Engineer: The site on this DUF2188 domain-containing protein from Bradyrhizobium mixes a helix bearing glutamates and glutamines with strands bearing valine and leucine. How does an antibody Fv satisfy charged groups and cover greasy ones at once?

The target sequence is: MAGVQYFVTRYKGQWAVSLKDVYSGPYATEQEAIGVAVESAHEQGQAGNDAQVLVQGHDNRFRSEWVYGCDPYPPG

The starting design is: VH: EVQLVESGGGLVQPGGSLRLSCATSGFTFSTDFMSWVRQAPGKGLVWIGEVNPIGSTTNYTPSLKDQFTISRDNAKNTLYLQMNSLRAEDTAVYYCTRRSLRLSSDGFQYVDYWGQGTLVTVSS VL: DIQMTQSPSSLSASVGDRVTITCRASQDVWLFLNWYQQKPGKAPKLLIYYISSLQSGVPSRFSGSGSGTDFTFTISSLQPEDIATYYCQQRYYGYKTFGQGTKLEIK

Here is the predicted structure of the unmutated complex.
Amino acid sequence: MAGVQYFVTRYKGQWAVSLKDVYSGPYATEQEAIGVAVESAHEQGQAGNDAQVLVQGHDNRFRSEWVYGCDPYPPG
Amino acid sequence: EVQLVESGGGLVQPGGSLRLSCATSGFTFSTDFMSWVRQAPGKGLVWIGEVNPIGSTTNYTPSLKDQFTISRDNAKNTLYLQMNSLRAEDTAVYYCTRRSLRLSSDGFQYVDYWGQGTLVTVSS
Amino acid sequence: DIQMTQSPSSLSASVGDRVTITCRASQDVWLFLNWYQQKPGKAPKLLIYYISSLQSGVPSRFSGSGSGTDFTFTISSLQPEDIATYYCQQRYYGYKTFGQGTKLEIK
Repeated sequence: MAGVQYFVTRYKGQWAVSLKDVYSGPYATEQEAIGVAVESAHEQGQAGNDAQVLVQGHDNRFRSEWVYGCDPYPPG
Repeated sequence: EVQLVESGGGLVQPGGSLRLSCATSGFTFSTDFMSWVRQAPGKGLVWIGEVNPIGSTTNYTPSLKDQFTISRDNAKNTLYLQMNSLRAEDTAVYYCTRRSLRLSSDGFQYVDYWGQGTLVTVSS
Repeated sequence: DIQMTQSPSSLSASVGDRVTITCRASQDVWLFLNWYQQKPGKAPKLLIYYISSLQSGVPSRFSGSGSGTDFTFTISSLQPEDIATYYCQQRYYGYKTFGQGTKLEIK
């Protein structure tokens, strides 16, 4: 199991966070959306699950932004 | 129905110890962060600390960490607070709290529940 | 330690008034700012999380705003049942800190 993947995506000039087909937002900035996603992934990791955050770039490709167990919490 | 019921409060002498319990029901205890918060009579809220869902990590208000130990028993759905070296300033109502951040079909839901509290009085 | 300072410590207002309470953090707490209501003799109740998101069942007259270190809680039209003490809380990674509280009375 690859664990829980949170996606930060652009949405109508703002940002959204998603898990599977469920969305949260909109958030005014990328950084706000990342903050929400990282908190959610950290809570998943604290409950014993693998978890990570992926962020949509301008080229519509996703970058790995934060991985539970590998990146510091809080992220900086 | 979600229930958080604190117990174990009472009168204790300065320097003494006391263990509080919080019995829970109506939710999946093992998936949520559990916390203790206290409130001295007529005063504000003071967060003591929390334990993560699997019990592997605890976090405390730094000034309180040497005095308090939080633990949980997921088999009994119970949260504990061990209090040591108690002083008059530790007199307060002690609340058990439950929290989690959940993603649902309507977006994030911030789960936040509080018990009714148990009074601890530290007095000669 | 992140300190949270509320202003004012107490206030008295009439039904229908717009009420504003401020909260200042000693360092940036990003989105991780909650507002709680505590009525006399009751446990606190979460009203607002992530600065401005209303908890389910909370009336729309309650709102929050701000960023970074400066935050505002507003009741657009005060109701008699809003008599309470209000607390801001930071929950920026690690541990939580409550403000000292603002006691709201109806005159």

Analyst: All structures and outcomes here are model predictions, not measurements. Numbering runs sequentially along each chain. H: and L: mark the binder's heavy and light chains, and residues without a prefix belong to the target.

Engineer: The first step pairs H:N52Y in CDR-H2 with L:L31T in CDR-L1. The asparagine rests on Q46 and hydrogen-bonds to it, backbone included, while the leucine lies against E32. What happens?

Analyst: The result is a poorer predicted binder, so the starting design remains the incumbent, the best so far. The threonine still meets E32. The tyrosine contacts H42 and Q46 without the hydrogen bonds, and H:P53 and H:I54 lose their hold on the helix end. The bulky ring may displace the loop, though the two mutations are not separated.

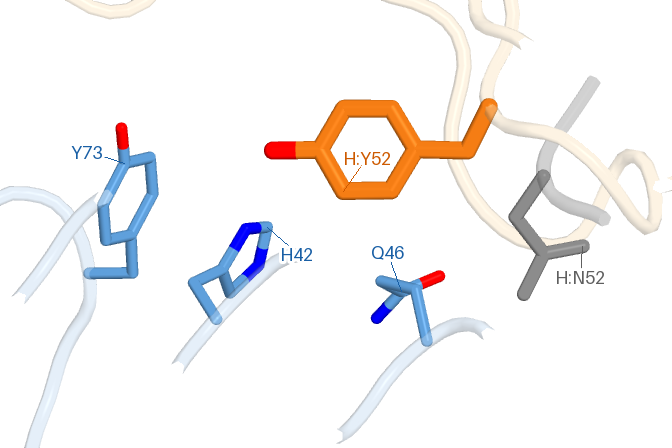
H:N52Y near H42, Q46 and Y73, with the old side chain gray, the new one orange and target residues blue. Throughout, dashed lines are the polar contacts of just the one model drawn; the text follows the consensus of the predictions, so the two can differ.

Engineer: What about H:S100A in CDR-H3, where the serine only grazes E43?

Analyst: It is predicted to be harmless, but gains nothing and is not kept. Alanine grazes E43 too, suggesting that the hydroxyl contributes little.

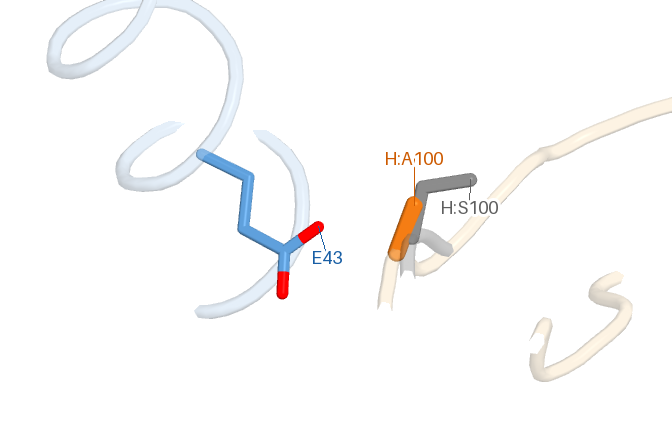
H:S100A beside E43.

Engineer: Take H:F33A with L:Y50F. The CDR-H1 phenylalanine leans on E43 and Q46, and the CDR-L2 tyrosine covers V36 and E39, hydrogen-bonding to the latter.

Analyst: That pair is predicted to be very harmful and is dropped. No reliable bound arrangement emerges. One mutation removes a ring from the helix and the other removes a hydrogen-bond donor, so either or both could be responsible.

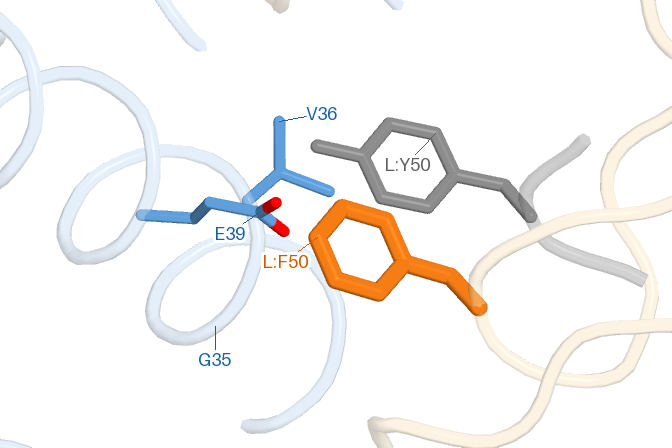
L:Y50F with G35, V36 and E39.

Engineer: L:F32 in CDR-L1 sits over G35 and E39. How does L:F32W fare?

Analyst: Predicted binding is about unchanged, and the incumbent stays. Tryptophan keeps both contacts and adds a hydrogen bond to E39. That carboxylate already has L:Y50 and L:R91 as partners, which may leave little to gain.

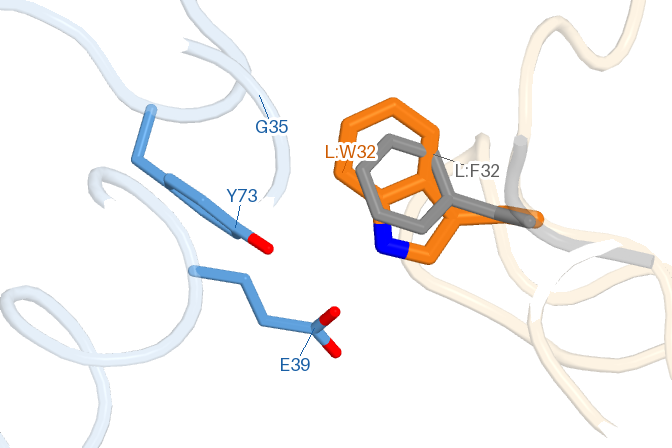
L:F32W among G35, E39 and Y73.

Engineer: And H:N52T with H:F108T? The asparagine bonds to Q46, and the CDR-H3 phenylalanine nestles against V17, S24, V36 and S40.

Analyst: This is a far poorer predicted binder, with no dependable placement on the target, and it is discarded. Threonine probably can neither reproduce the amide's bonds nor fill the ring's space between strand and helix, but their shares of the damage are unknown.

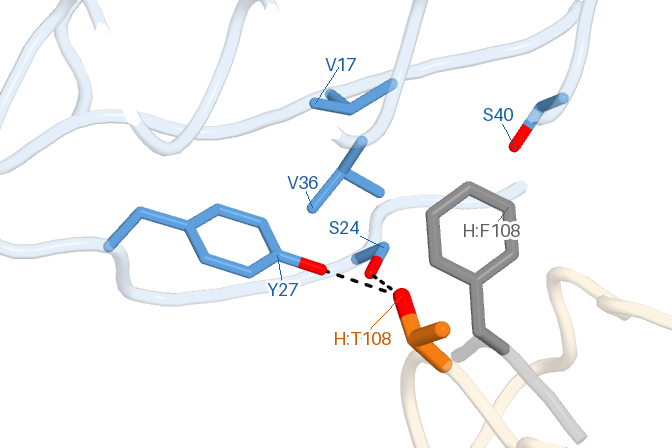
H:F108T with V17, S24, Y27, V36 and S40.

Engineer: H:P53 in CDR-H2 touches Q46 and A47. What does H:P53Y do?

Analyst: It is predicted to be severely harmful, so proline stays. The complex no longer settles into a credible pose. A broad, rigid ring may simply not fit against the end of the helix.

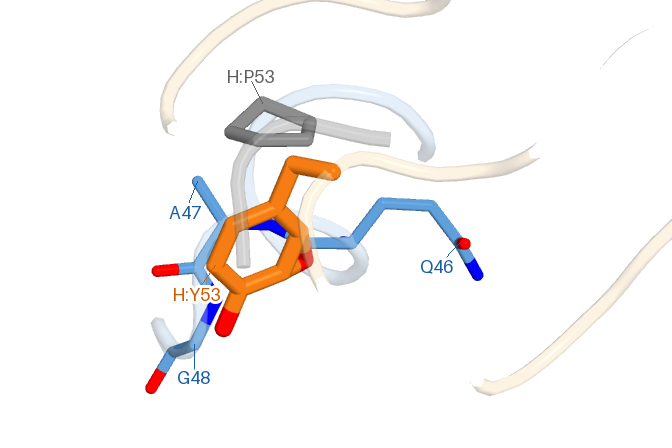
H:P53Y near Q46, A47 and G48.

Engineer: Consider L:L31Y plus L:Y50S, replacing the leucine on E32 and the tyrosine on V36 and E39.

Analyst: Together they give a poorer predicted binder and are set aside. The new tyrosine merely brushes G35, the serine scarcely reaches E39, and L:W30 leaves Q31. H:L101 gains a backbone bond to S40 and H:L103 a contact with S18, but these apparently cannot offset the light chain's looser fit.

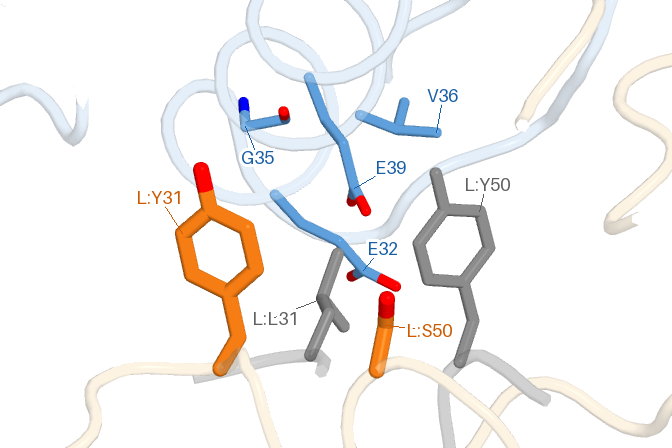
L:L31Y and L:Y50S facing E32, G35, V36 and E39.

Engineer: In CDR-H3, H:L101 lies on E39 and bonds to E43 through its backbone, while H:S105 hardly meets V22. What comes of H:L101V with H:S105L?

Analyst: The pair makes a better predicted binder and becomes the incumbent. Valine preserves both interactions, and the new leucine settles against L19 and K20. H:L103 picks up S18 and S24, while H:F108 gives up S24 and S40. Covering L19 and the hydrocarbon stem of K20 plausibly helps, although valine may contribute too.

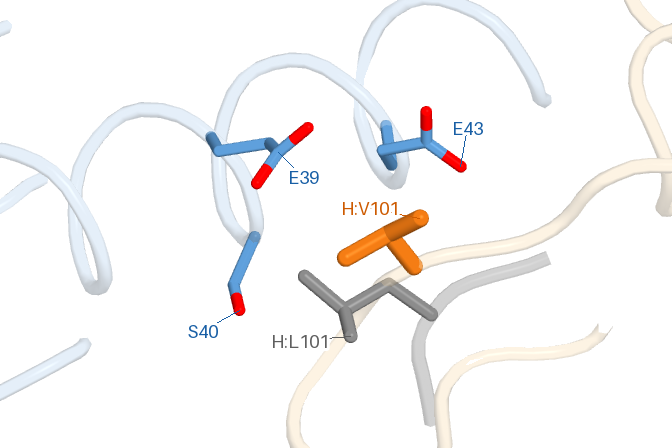
H:L101V alongside E39, S40 and E43.

Engineer: On that background, how about H:S100D and L:F32T? The serine skims E43, and the phenylalanine rests on E39.

Analyst: The combination is predicted to be strongly harmful and is rejected. With no trustworthy pose, the reasons are inferences: aspartate puts negative charge near E43, and threonine removes the aromatic cover from E39. The earlier alanine and tryptophan did neither, but the blame cannot be divided.

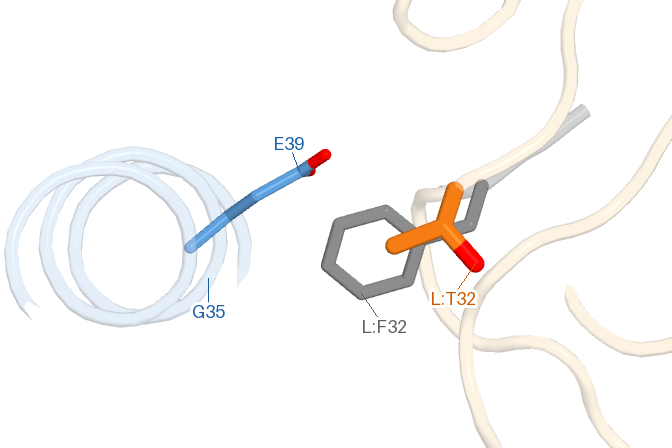
L:F32T next to G35 and E39.

Engineer: H:G107, also in CDR-H3, makes only glancing contact with V22. What about H:G107L?

Analyst: It yields a poorer predicted binder, so glycine remains. Leucine gets no firmer hold on V22. H:F108 takes over S24 from H:L103, and H:R99 gains a salt bridge to E39. These shifts do not clearly explain the loss, but the loop may need glycine's backbone freedom.

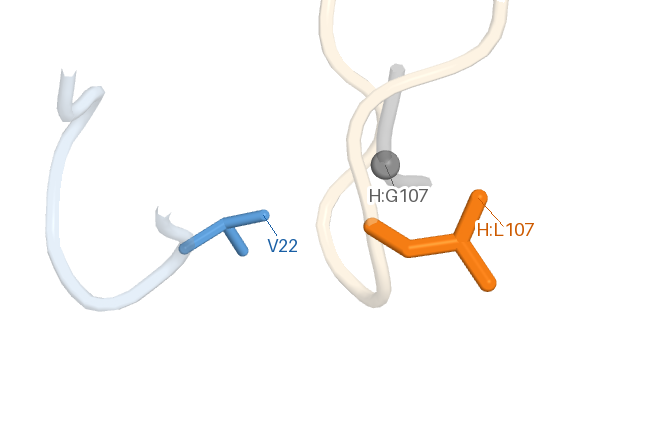
H:G107L near V22.

Engineer: Now H:P53M with L:Y50H. The proline meets Q46 and A47, while the tyrosine lies on V36 and E39 and bonds to that glutamate.

Analyst: These are predicted to be helpful, and both enter the incumbent. Methionine keeps Q46 and A47 and extends to E43, perhaps because a flexible chain can follow the helix where tyrosine could not. Histidine packs less on E39 but retains the hydrogen bond and the V36 contact. Neither mutation can be credited alone.

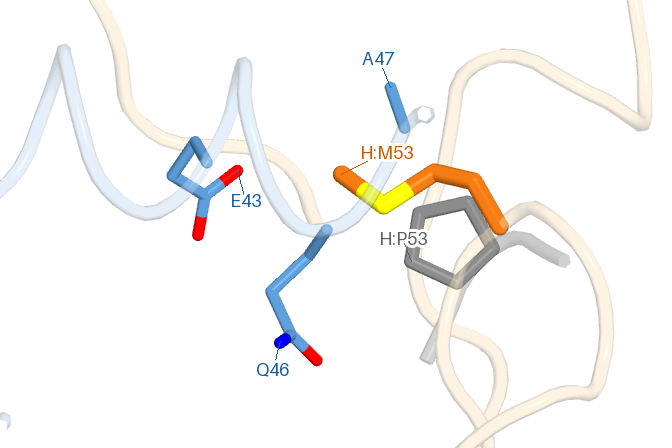
H:P53M with E43, Q46 and A47.

Engineer: What of H:V101P, where valine sits on E39 and its backbone bonds to E43?

Analyst: Proline makes a much poorer predicted binder and is not adopted. No convincing complex forms. Unlike leucine and valine, proline has no backbone NH to offer a carboxylate, so it probably breaks the E43 bond and may distort the loop as well.

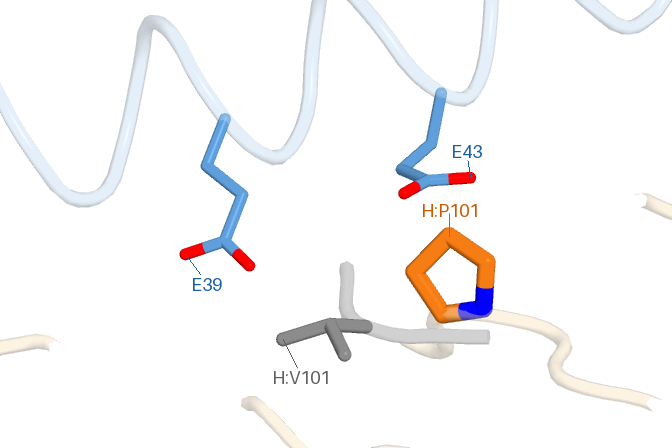
H:V101P by E39 and E43.

Engineer: H:L105 lies against L19 and K20. How does H:L105V compare?

Analyst: It is predicted to be harmful, and leucine is retained. Valine only skirts L19, K20 and V22, and L:L31 also loses G35. Since serine made little contact here too, the position seems to need reach as well as hydrophobicity.

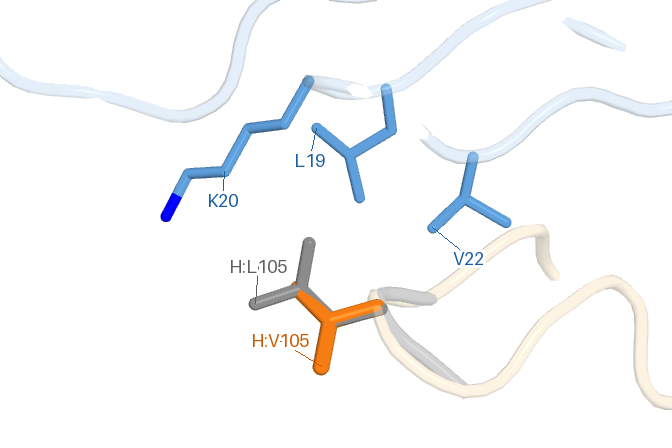
H:L105V with L19, K20 and V22.

Engineer: In the incumbent, L:L31 touches G35. What happens with L:L31M?

Analyst: The mutation is predicted to be harmless, with no real benefit, so it is not carried forward. Methionine spreads over E32, G35 and V36, while H:L103 loses Y23. Broader contact here need not mean stronger predicted binding.

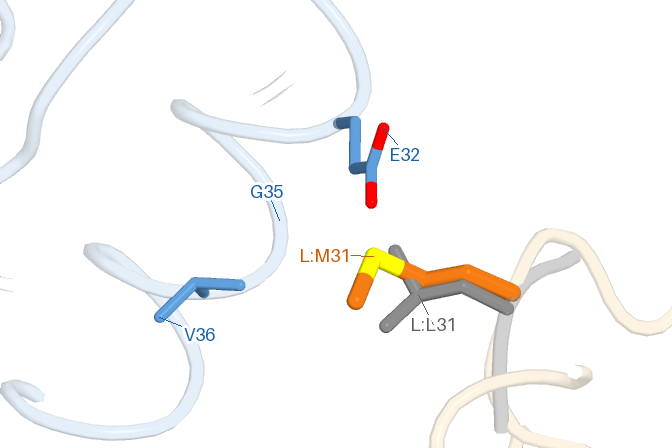
L:L31M against E32, G35 and V36.

Engineer: H:Q109 in CDR-H3 has no consistent contact with the target. And H:Q109K?

Analyst: That is a better predicted binder and takes over as the incumbent. Lysine makes no lasting contact either, so contacts do not explain the gain. Long-range attraction to the acidic helix is one possibility, and an effect on loop shape is another.

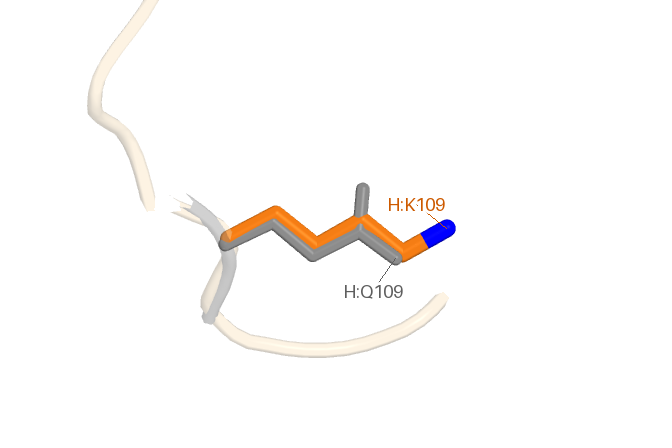
H:Q109K, with no target residue close enough to be drawn.

Engineer: Take H:L103S with H:S104D in CDR-H3. The leucine packs among Y6, V17, S18, L19 and S24, with backbone bonds to Y6 and S40. The serine just brushes L19 and V22.

Analyst: The predicted effect is very harmful, and the incumbent stands. The binder adopts a different pose, where the new serine touches and bonds to Y6 and makes a backbone bond to Q44. The aspartate only grazes Y6, L19 and Q44. Losing a hydrophobic anchor is a likely cause, though added negative charge may share the blame.

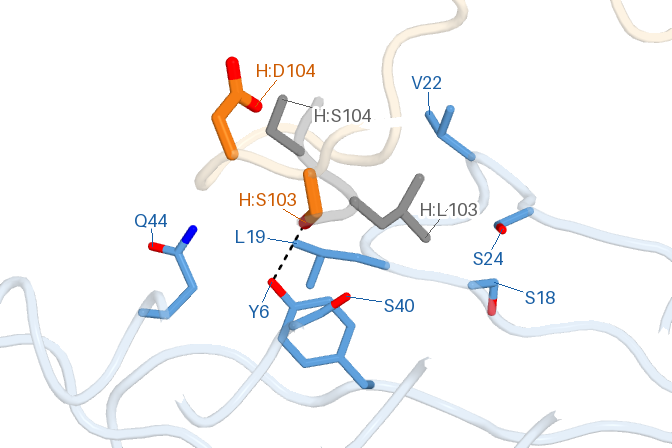
H:L103S and H:S104D with Y6, S18, L19, V22, S24, S40 and Q44.

Engineer: Which design comes out best overall?

Analyst: The one carrying H:P53M, H:L101V, H:S105L, H:Q109K and L:Y50H. It is a far better predicted binder than the start, and its interface is modelled with confidence.

Its sequence is: VH: EVQLVESGGGLVQPGGSLRLSCATSGFTFSTDFMSWVRQAPGKGLVWIGEVNMIGSTTNYTPSLKDQFTISRDNAKNTLYLQMNSLRAEDTAVYYCTRRSVRLSLDGFKYVDYWGQGTLVTVSS VL: DIQMTQSPSSLSASVGDRVTITCRASQDVWLFLNWYQQKPGKAPKLLIYHISSLQSGVPSRFSGSGSGTDFTFTISSLQPEDIATYYCQQRYYGYKTFGQGTKLEIK

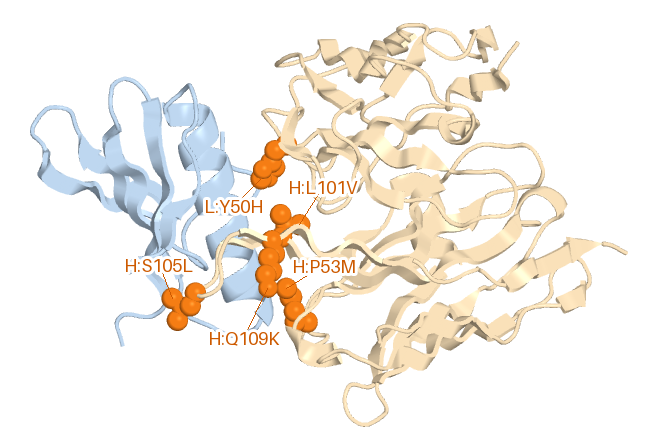
The whole final complex, with the target pale blue, the binder pale orange and side chains that differ from the start as orange spheres.

Engineer: So what does this target want from a binder?

Analyst: The predictions favor positive charges and hydrogen-bond donors around the helix glutamates. E39 pairs with L:R91 and L:H50, under an aromatic ring at L:32. E43 pairs with H:R99, H:R102 and the backbone of H:V101. Toward the helix end, the favored design has the ring of H:F33, the small amide of H:N52 bonding to Q46, and flexible H:M53 joining H:I54 on A47.

On the strands, the predictions favor hydrophobic side chains with enough reach: H:L103 among Y6, V17 and L19, and H:L105 on L19 and K20. Nearby, H:F108 covers V36, while L:W30 and L:Y92 extend the interface to the loop around P74 and P75. Lysine is preferred to glutamine at H:109, despite making no steady contact.

They disfavor tyrosine at H:53, proline at H:101, valine at H:105 and leucine at H:107. Shrinking the interface rings or adding aspartate to CDR-H3 also looks risky, though that evidence comes only from paired mutations.